Target, an HTH luxR-type domain-containing protein: MTARPENCVDLSAVGDDDRKILNLLYAGFSDASIARRLGVGHRTVQRRVQRLMEQLRANGRVALGARAQELGLLRAMRPPYETGGHPLERTPSRNP

Starting antibody Fv, with heavy (HC) and light (LC) chains each numbered sequentially: VH: QVHLVQSGAEVKKPGASVKVSCKASGYIFTDFYMHWVRQAPGQRLEWMGWIDPEDGETRYSQKFQDRVTITRDTSASTAYMELSSLRSEDTAVYYCALPSVEEGSGSLGIWGQGTMVTVSS VL: DIVMTQSPDSLAVSLGERATINCKSSQNLTESKSGITFFAWYQQKPGQPPKLLFYWASYRASGVPDRFSGSGSGTDFTLTISSLQAEDVAVYYCHQFFNFIPTFGGGTKVEIK

Folding the sequences together gives this model.
């Protein structure tokens, strides 16, 4: 396994808007559909997806989705009713 | 800080047209769709349409499709809504609105102050 | 178009008491894989534009007091004011943006009893 260490990626640069894009991308929406659902321009979505690929060191949309899942970024889309930490943290069950 | 500033109130006769402007500041104008929503006195909010200011693509509500034209001038960071063939029931406050950049949700978090259009015989 | 039905049309509540507003959509607004619900609540006071209260059904917009809560998914949604205050007198609107043609509910007018 040649994956880069997770700690080398600056997750603080991934904002809530980026997480919304990542969740819709993971759900299989095109950039155009993501744009219309979020009210963000289509080219702006394209630029943000490209930037996220660079930030998360992903080569392509499939890799980006996989990286987002590995890093726990997709859970931020559910209401934070189960965690004692910040909204982007995985559920406490990962501890046991 | 994001601001949407609309043109002033209008009084029109039936059959005329009205063009309301919405000047945007505090963000990159082409990054977000602009929506137009109206509200007749005592009635619900009615979505009229949106424009993608980058390429000018529009979508209109079926109710208004044959009478509304939404445009923009990117050099002026301004969107426009024109409603033709005015009737008395078009008397309403007309709003421009855009998604909140901070929430990034697709919901309409930023609204202009509204433009009262009165159509009187 | 997706029809948004609010109930009640108007509501009179004593100061400090709970106010509950319901909205039902004609279609499921929750995207099943992501869990995102494309639904919002707005407050509108006389002479003012609408103010966003909640997006994605339950996510609080900036500056919205803790006494407000939004809940629901799928087709059934609730806005609750746990302890009504004088400044909460307003009309409340639900809003869907699941598809490319957003629609609003008919509104619920909240008054002090």

All structures and outcomes here are model predictions, not laboratory measurements.

## Step 1

With HC E103D and LC F98L, computed binding goes down. One shortens an acid in CDR-H3, and the other removes a ring from CDR-L3. Neither variant nor starting design docks reliably, so contacts offer no explanation.

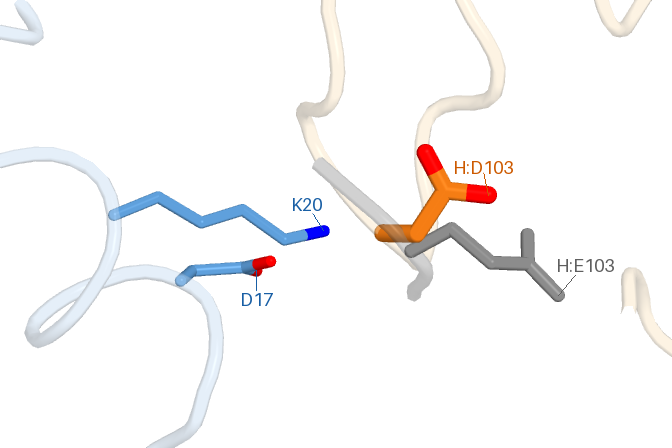
HC E103D near target Asp17 and Lys20, with the old side chain gray, the new one orange and target residues blue. Dashes in these pictures mark polar contacts in a single prediction; the text follows the consensus of the predictions, so the two can differ.

## Step 2

HC G106L, LC I36A and LC F97V also send computed binding down. CDR-H3 gains bulk while CDR-L1 and CDR-L3 lose it, and the placement stays uncertain.

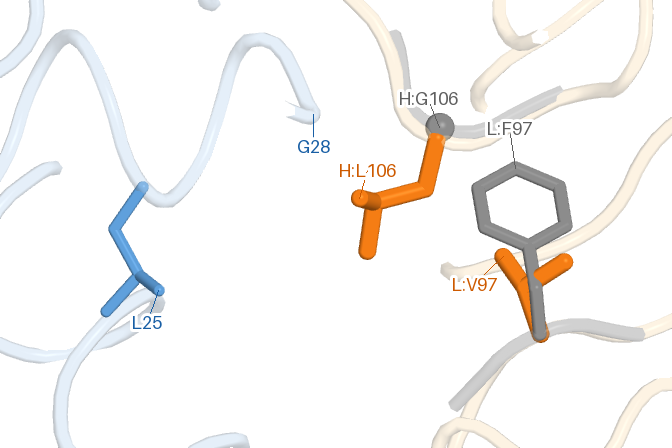
HC G106L and LC F97V overlaid near target Leu25 and Gly28.

## Step 3

For HC Y33N, HC D52N and LC F98R, computed binding goes down. Polar groups replace rings in CDR-H1 and CDR-L3, and CDR-H2 loses a charge, but no dependable interface emerges.

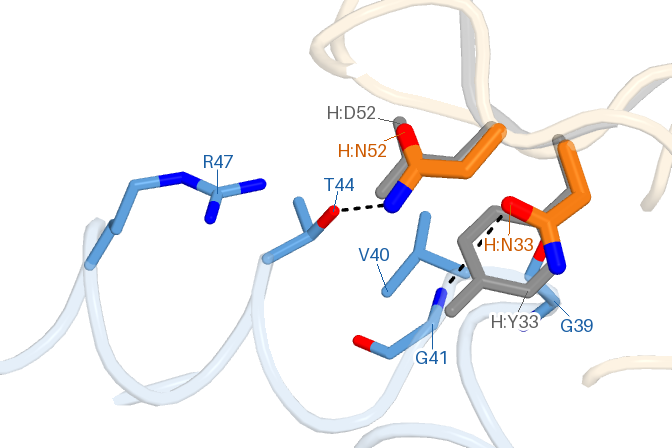
HC Y33N and D52N overlaid near target Gly39, Val40 and Gly41.

## Step 4

HC S105D, HC G106N and LC F98I take computed binding down. The added polarity in CDR-H3 comes without a settled binding mode, leaving the cause unknown.

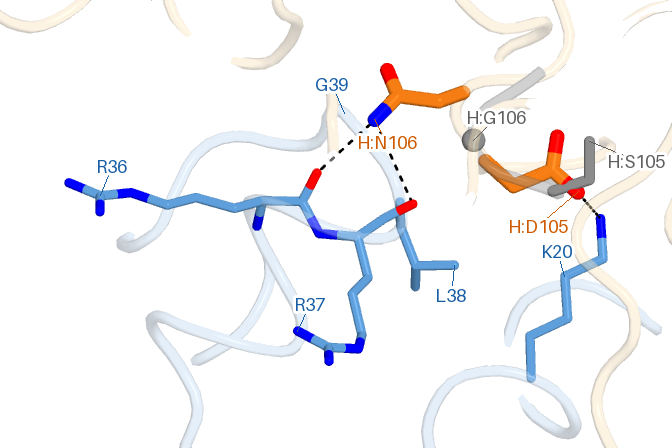
HC S105D and G106N near target Lys20, Arg37 and Leu38.

## Step 5

Under HC Y33R and G106S, computed binding goes down. A cation replaces the CDR-H1 ring and CDR-H3 loses a flexible glycine, with docking still unresolved. The starting design remains the current lead.

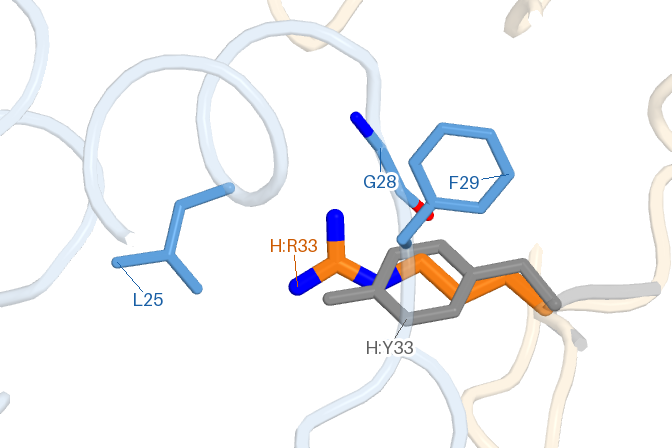
HC Y33R overlaid near target Leu25, Gly28 and Phe29.

## Step 6

With LC F38W, computed binding goes up, and this becomes the current lead. The model now places the antibody with confidence, with this CDR-L1 tryptophan against target Arg37 and Leu38. Its broader ring plausibly covers more of the leucine and the arginine's hydrocarbon stem. As the sole mutation, it earns the credit.

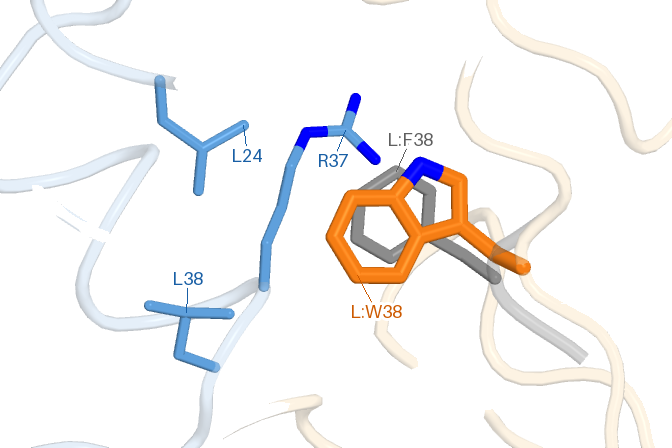
LC F38W beside target Leu24, Arg37 and Leu38.

## Step 7

HC D52N, HC P99H and LC A61Q drive computed binding sharply down. Previously HC Pro99 rested on target Gly39, HC Asp52 grazed target Gly41, and LC Ala61 made no lasting contact. The variant has no reliable placement, perhaps because histidine crowds the close approach to the glycine.

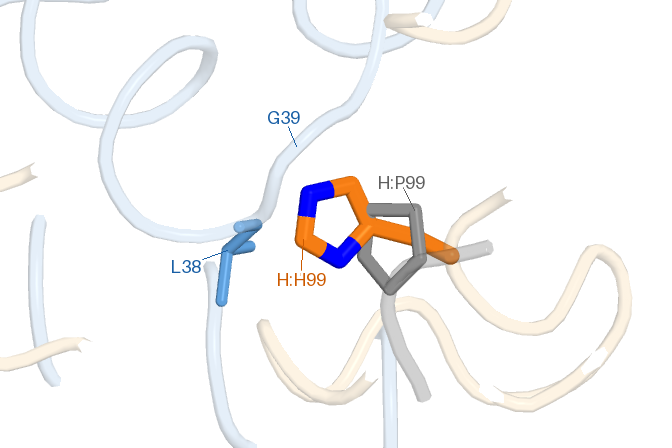
HC P99H near target Leu38 and Gly39.

## Step 8

HC F32S, R59S and G104P send computed binding up, and all enter the current lead. HC position 32 trades packing on target Val40 for a hydrogen bond to the target Gly39 backbone. HC Ser59 removes a positive charge near target Arg36. Where glycine made only glancing contacts, HC Pro104 packs against target Asp17 and Val40, and its backbone bonds to target Lys20.

Nearby, HC Gly106 gains a backbone-to-backbone bond with target Leu38, though HC Glu57 loses its salt bridge to target Arg36. A stiffer CDR-H3 and better backbone pairing may both help, but their shares cannot be separated.

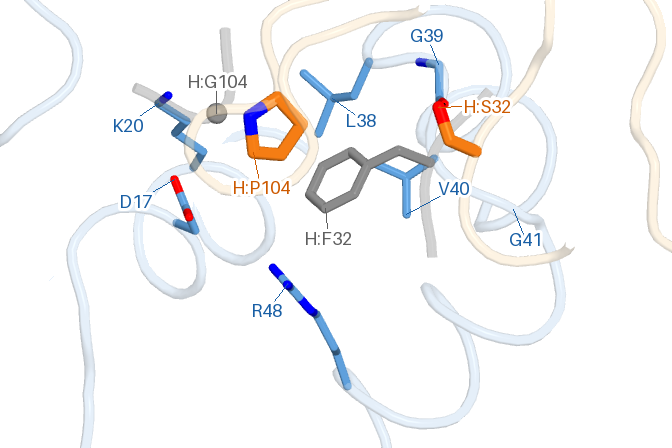
HC F32S and G104P beside target Asp17, Lys20, Gly39 and Val40.

## Step 9

HC Y33F and LC F98Y leave computed binding essentially level, so the current lead stays. HC Phe33 still lies against target Arg36, Gly39 and Val40 and keeps the backbone bond to Gly39. LC position 98 retains its backbone bond to target Arg37. Neither interaction needs a hydroxyl, which may explain the tolerance.

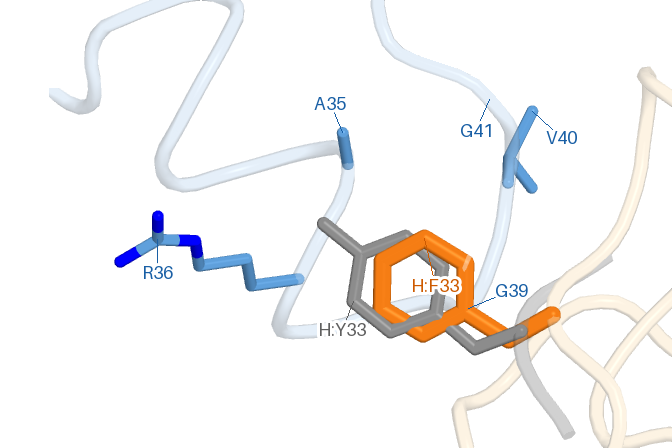
HC Y33F beside target Arg36, Gly39 and Val40.

## Step 10

With HC I28T, S59R and E103R, computed binding goes up, and the current lead takes all three. HC Arg103 forms a salt bridge with target Asp17, which the former glutamate only brushed and would tend to repel. HC position 28 makes no lasting contact either way.

Restoring HC Arg59 puts like charges together again at target Arg36, yet HC Glu57 regains its salt bridge there. The antibody also shifts, and the HC Glu102 backbone bonds to target Arg48, so the charge reversal is only one possible cause.

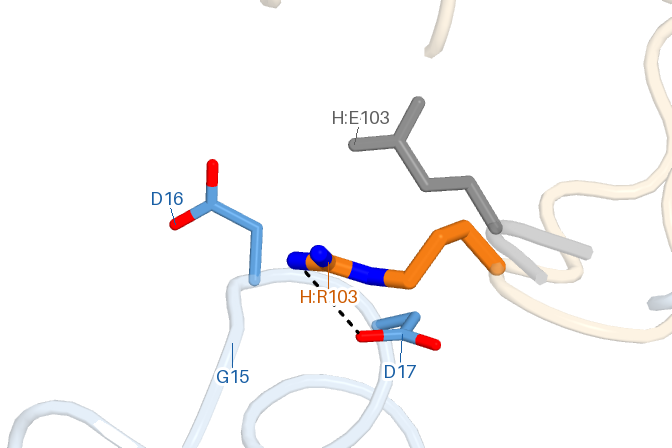
HC E103R overlaid near target Gly15, Asp16 and Asp17.

## Step 11

After HC G106L and LC W56T, computed binding goes down steeply. HC Gly106 had paired with the target Leu38 backbone, and LC Trp56 in CDR-L2 had covered target Asp16, Asp17 and Lys20. Docking becomes uncertain. Leucine may obstruct the backbone approach, while threonine offers much less surface than tryptophan.

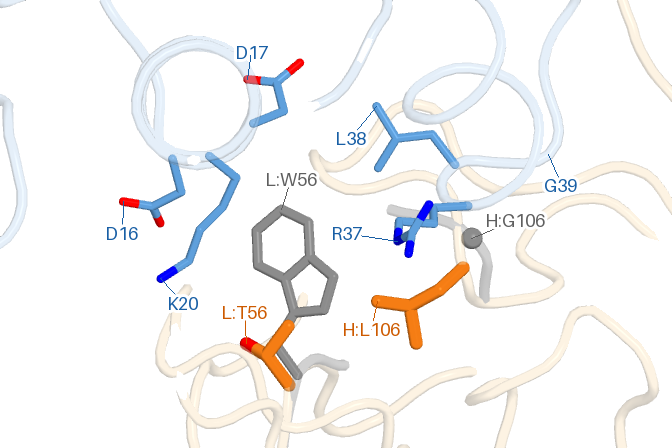
LC W56T and HC G106L laid onto the earlier pose near target Asp16, Lys20 and Leu38.

## Step 12

HC Y33F, HC V101E and LC S34A bring computed binding down. HC Phe33 preserves the tyrosine's contacts, HC Glu101 gains a backbone bond to target Arg48, and LC Ala34 still meets target Leu24. However, the salt bridges from HC Arg103 to target Asp17 and LC Glu31 to target Arg37 disappear. Since HC Y33F was tolerated in step 9, the other mutations are likelier causes.

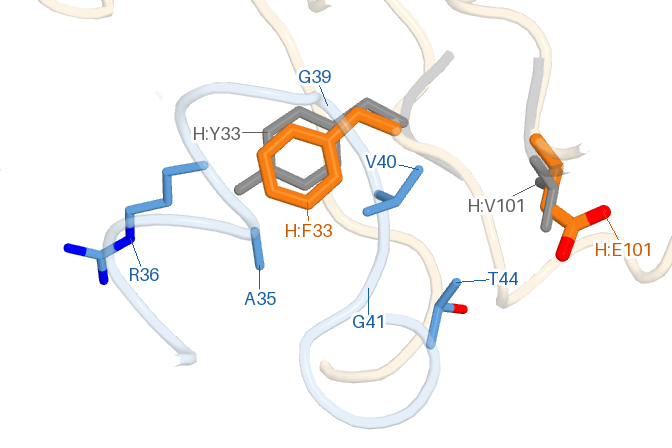
HC Y33F and V101E near target Arg36, Val40 and Thr44.

## Step 13

With HC D52N and LC F97Y, computed binding goes up, and both join the current lead. HC position 52 stays clear of the target, LC Tyr97 just reaches target Arg37, and HC Glu54 gains packing on target Gly41. These small changes hardly explain the gain. HC D52N also featured in steps 3 and 7, a reminder that a failed combination does not condemn each member.

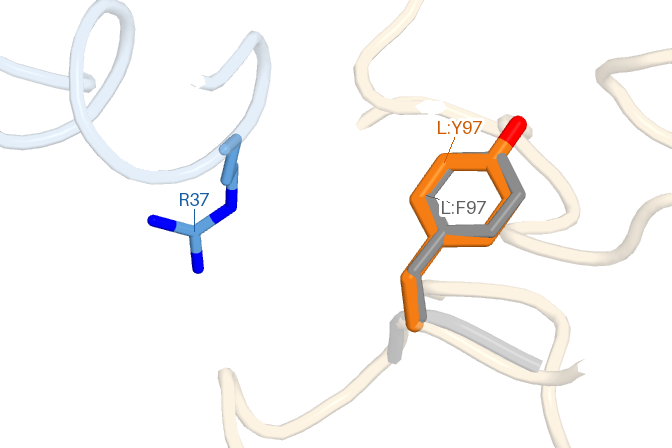
LC F97Y beside target Arg37.

## Step 14

HC Y33L, HC S100Q and LC W56I push computed binding far down. The model can no longer place the antibody securely. HC Ser100 had only skimmed target Val40, whereas HC Tyr33 covered target Arg36, Gly39 and Val40, and LC Trp56 covered target Asp16, Asp17 and Lys20. Branched side chains may be poor substitutes for these flat rings.

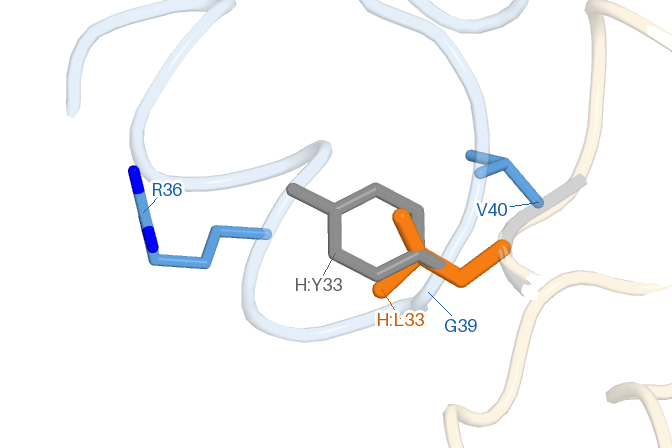
HC Y33L laid onto the earlier pose near target Arg36, Gly39 and Val40.

## Step 15

For HC E54I, P104L and G106H, computed binding goes down markedly. Isoleucine cannot reproduce the hydrogen bonds from HC Glu54 to the backbone of target His42 and Arg43. HC His106 loses the backbone pairing with target Leu38. HC Leu104 leaves target Asp17 and reaches target Ile21, Val40 and Arg48, but that added packing apparently cannot compensate.

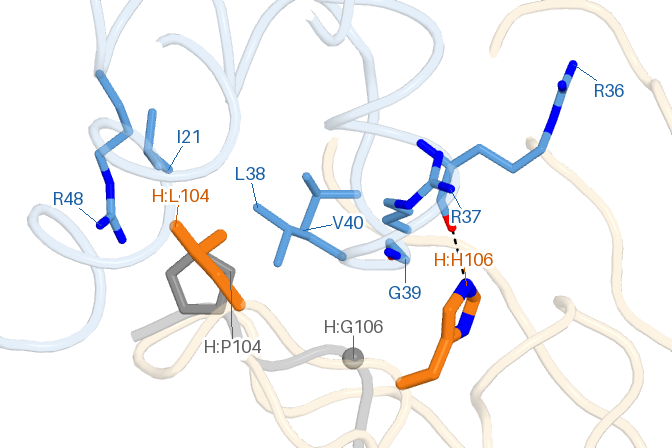
HC P104L and G106H near target Ile21, Leu38 and Val40.

## Step 16

HC R59Y, HC P104A and LC F100Q move computed binding down, although HC Tyr59 removes the like charge near target Arg36. LC Gln100 only grazes that arginine, where phenylalanine had packed. HC Ala104 keeps target Leu38 and trades packing on target Asp17 for a backbone bond, while HC Glu102 loses its bond to target Arg48. The missing ring or a looser CDR-H3 could be responsible.

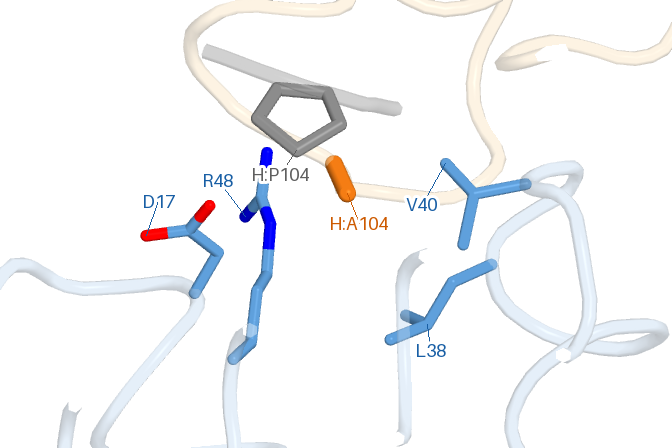
HC P104A beside target Asp17 and Leu38.

## Step 17

With HC D31Y, HC P99T and LC Y97D, computed binding goes down heavily. HC Tyr31 keeps the backbone bonds to target Gly41 and Thr44, but replaces the salt bridge to target Arg47 with a hydrogen bond and packing. HC Thr99 still rests on target Gly39, and LC Asp97 bonds through backbone to target Arg94. The lost charge pair is a plausible cost, though other contacts loosen too.

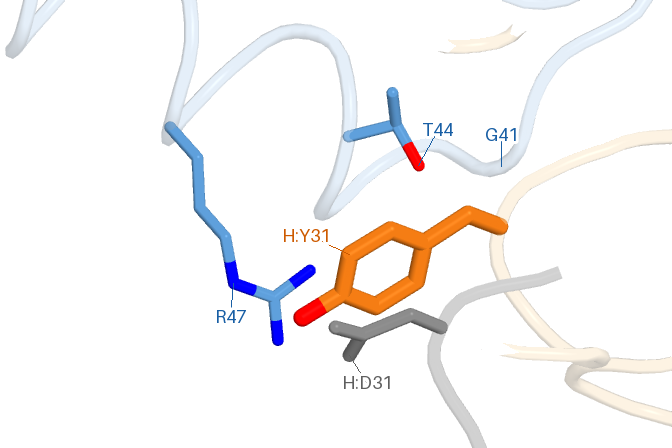
HC D31Y beside target Gly41, Thr44 and Arg47.

## Step 18

HC D31N, HC R103Y and LC F100L send computed binding a long way down. HC Asn31 keeps the bond to target Gly41 but loses target Thr44 and the Arg47 salt bridge. HC Tyr103 packs against target Asp17, which the arginine by now only brushed, and LC Leu100 still meets target Arg36. Asparagine is close to aspartate in shape, so this again points to the charge, without isolating it.

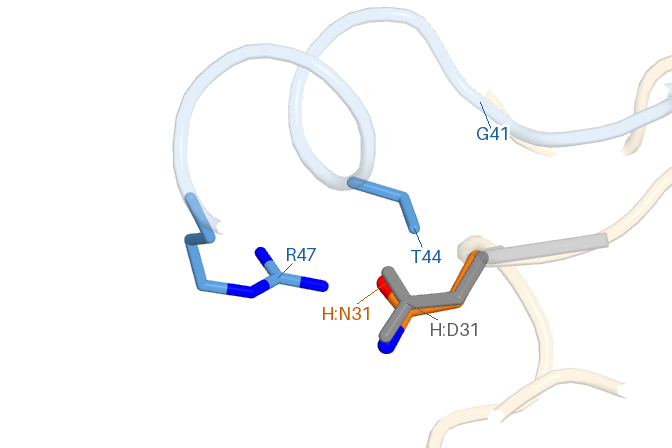
HC D31N overlaid near target Gly41, Thr44 and Arg47.

## What the target wants

The best design is the current lead from step 13, with computed binding far above the start and a confidently modelled interface. It carries HC I28T, F32S, D52N, E103R and G104P, plus LC F38W and F97Y.

Final sequence: VH: QVHLVQSGAEVKKPGASVKVSCKASGYTFTDSYMHWVRQAPGQRLEWMGWINPEDGETRYSQKFQDRVTITRDTSASTAYMELSSLRSEDTAVYYCALPSVERPSGSLGIWGQGTMVTVSS VL: DIVMTQSPDSLAVSLGERATINCKSSQNLTESKSGITWFAWYQQKPGQPPKLLFYWASYRASGVPDRFSGSGSGTDFTLTISSLQAEDVAVYYCHQYFNFIPTFGGGTKVEIK

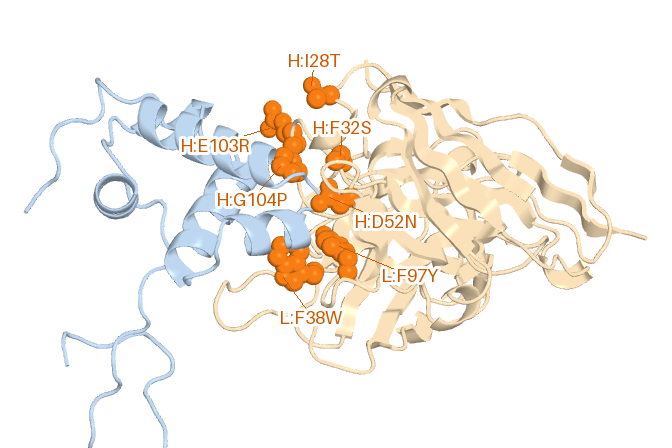
The final complex, with the target pale blue, the binder pale orange and side chains that differ from the start as orange spheres.

The predictions favor close pairing with the target backbone from Leu38 to Gly41. HC Asp31, Ser32, Tyr33 and Gly106 supply the hydrogen bonds, with compact prolines packing at HC 99 and 104. HC Glu54 extends the bonding to target His42 and Arg43.

They also favor acids facing the target's arginines: HC Asp31 at Arg47, HC Glu57 at Arg36 and LC Glu31 at Arg37. Aromatic rings provide broad packing, with LC Trp38 over target Leu24, Arg37 and Leu38, LC Trp56 and Tyr59 over target Asp16 and Lys20, and HC Tyr33 and LC Phe100 against target Arg36.

The changes to avoid are adding bulk at HC 106, removing the acid at HC 31 or 54, replacing those prolines, and giving up the rings at HC 33, LC 56 or LC 100. These warnings rest on combined mutations, and only the preference for tryptophan over phenylalanine at LC 38 is established in isolation.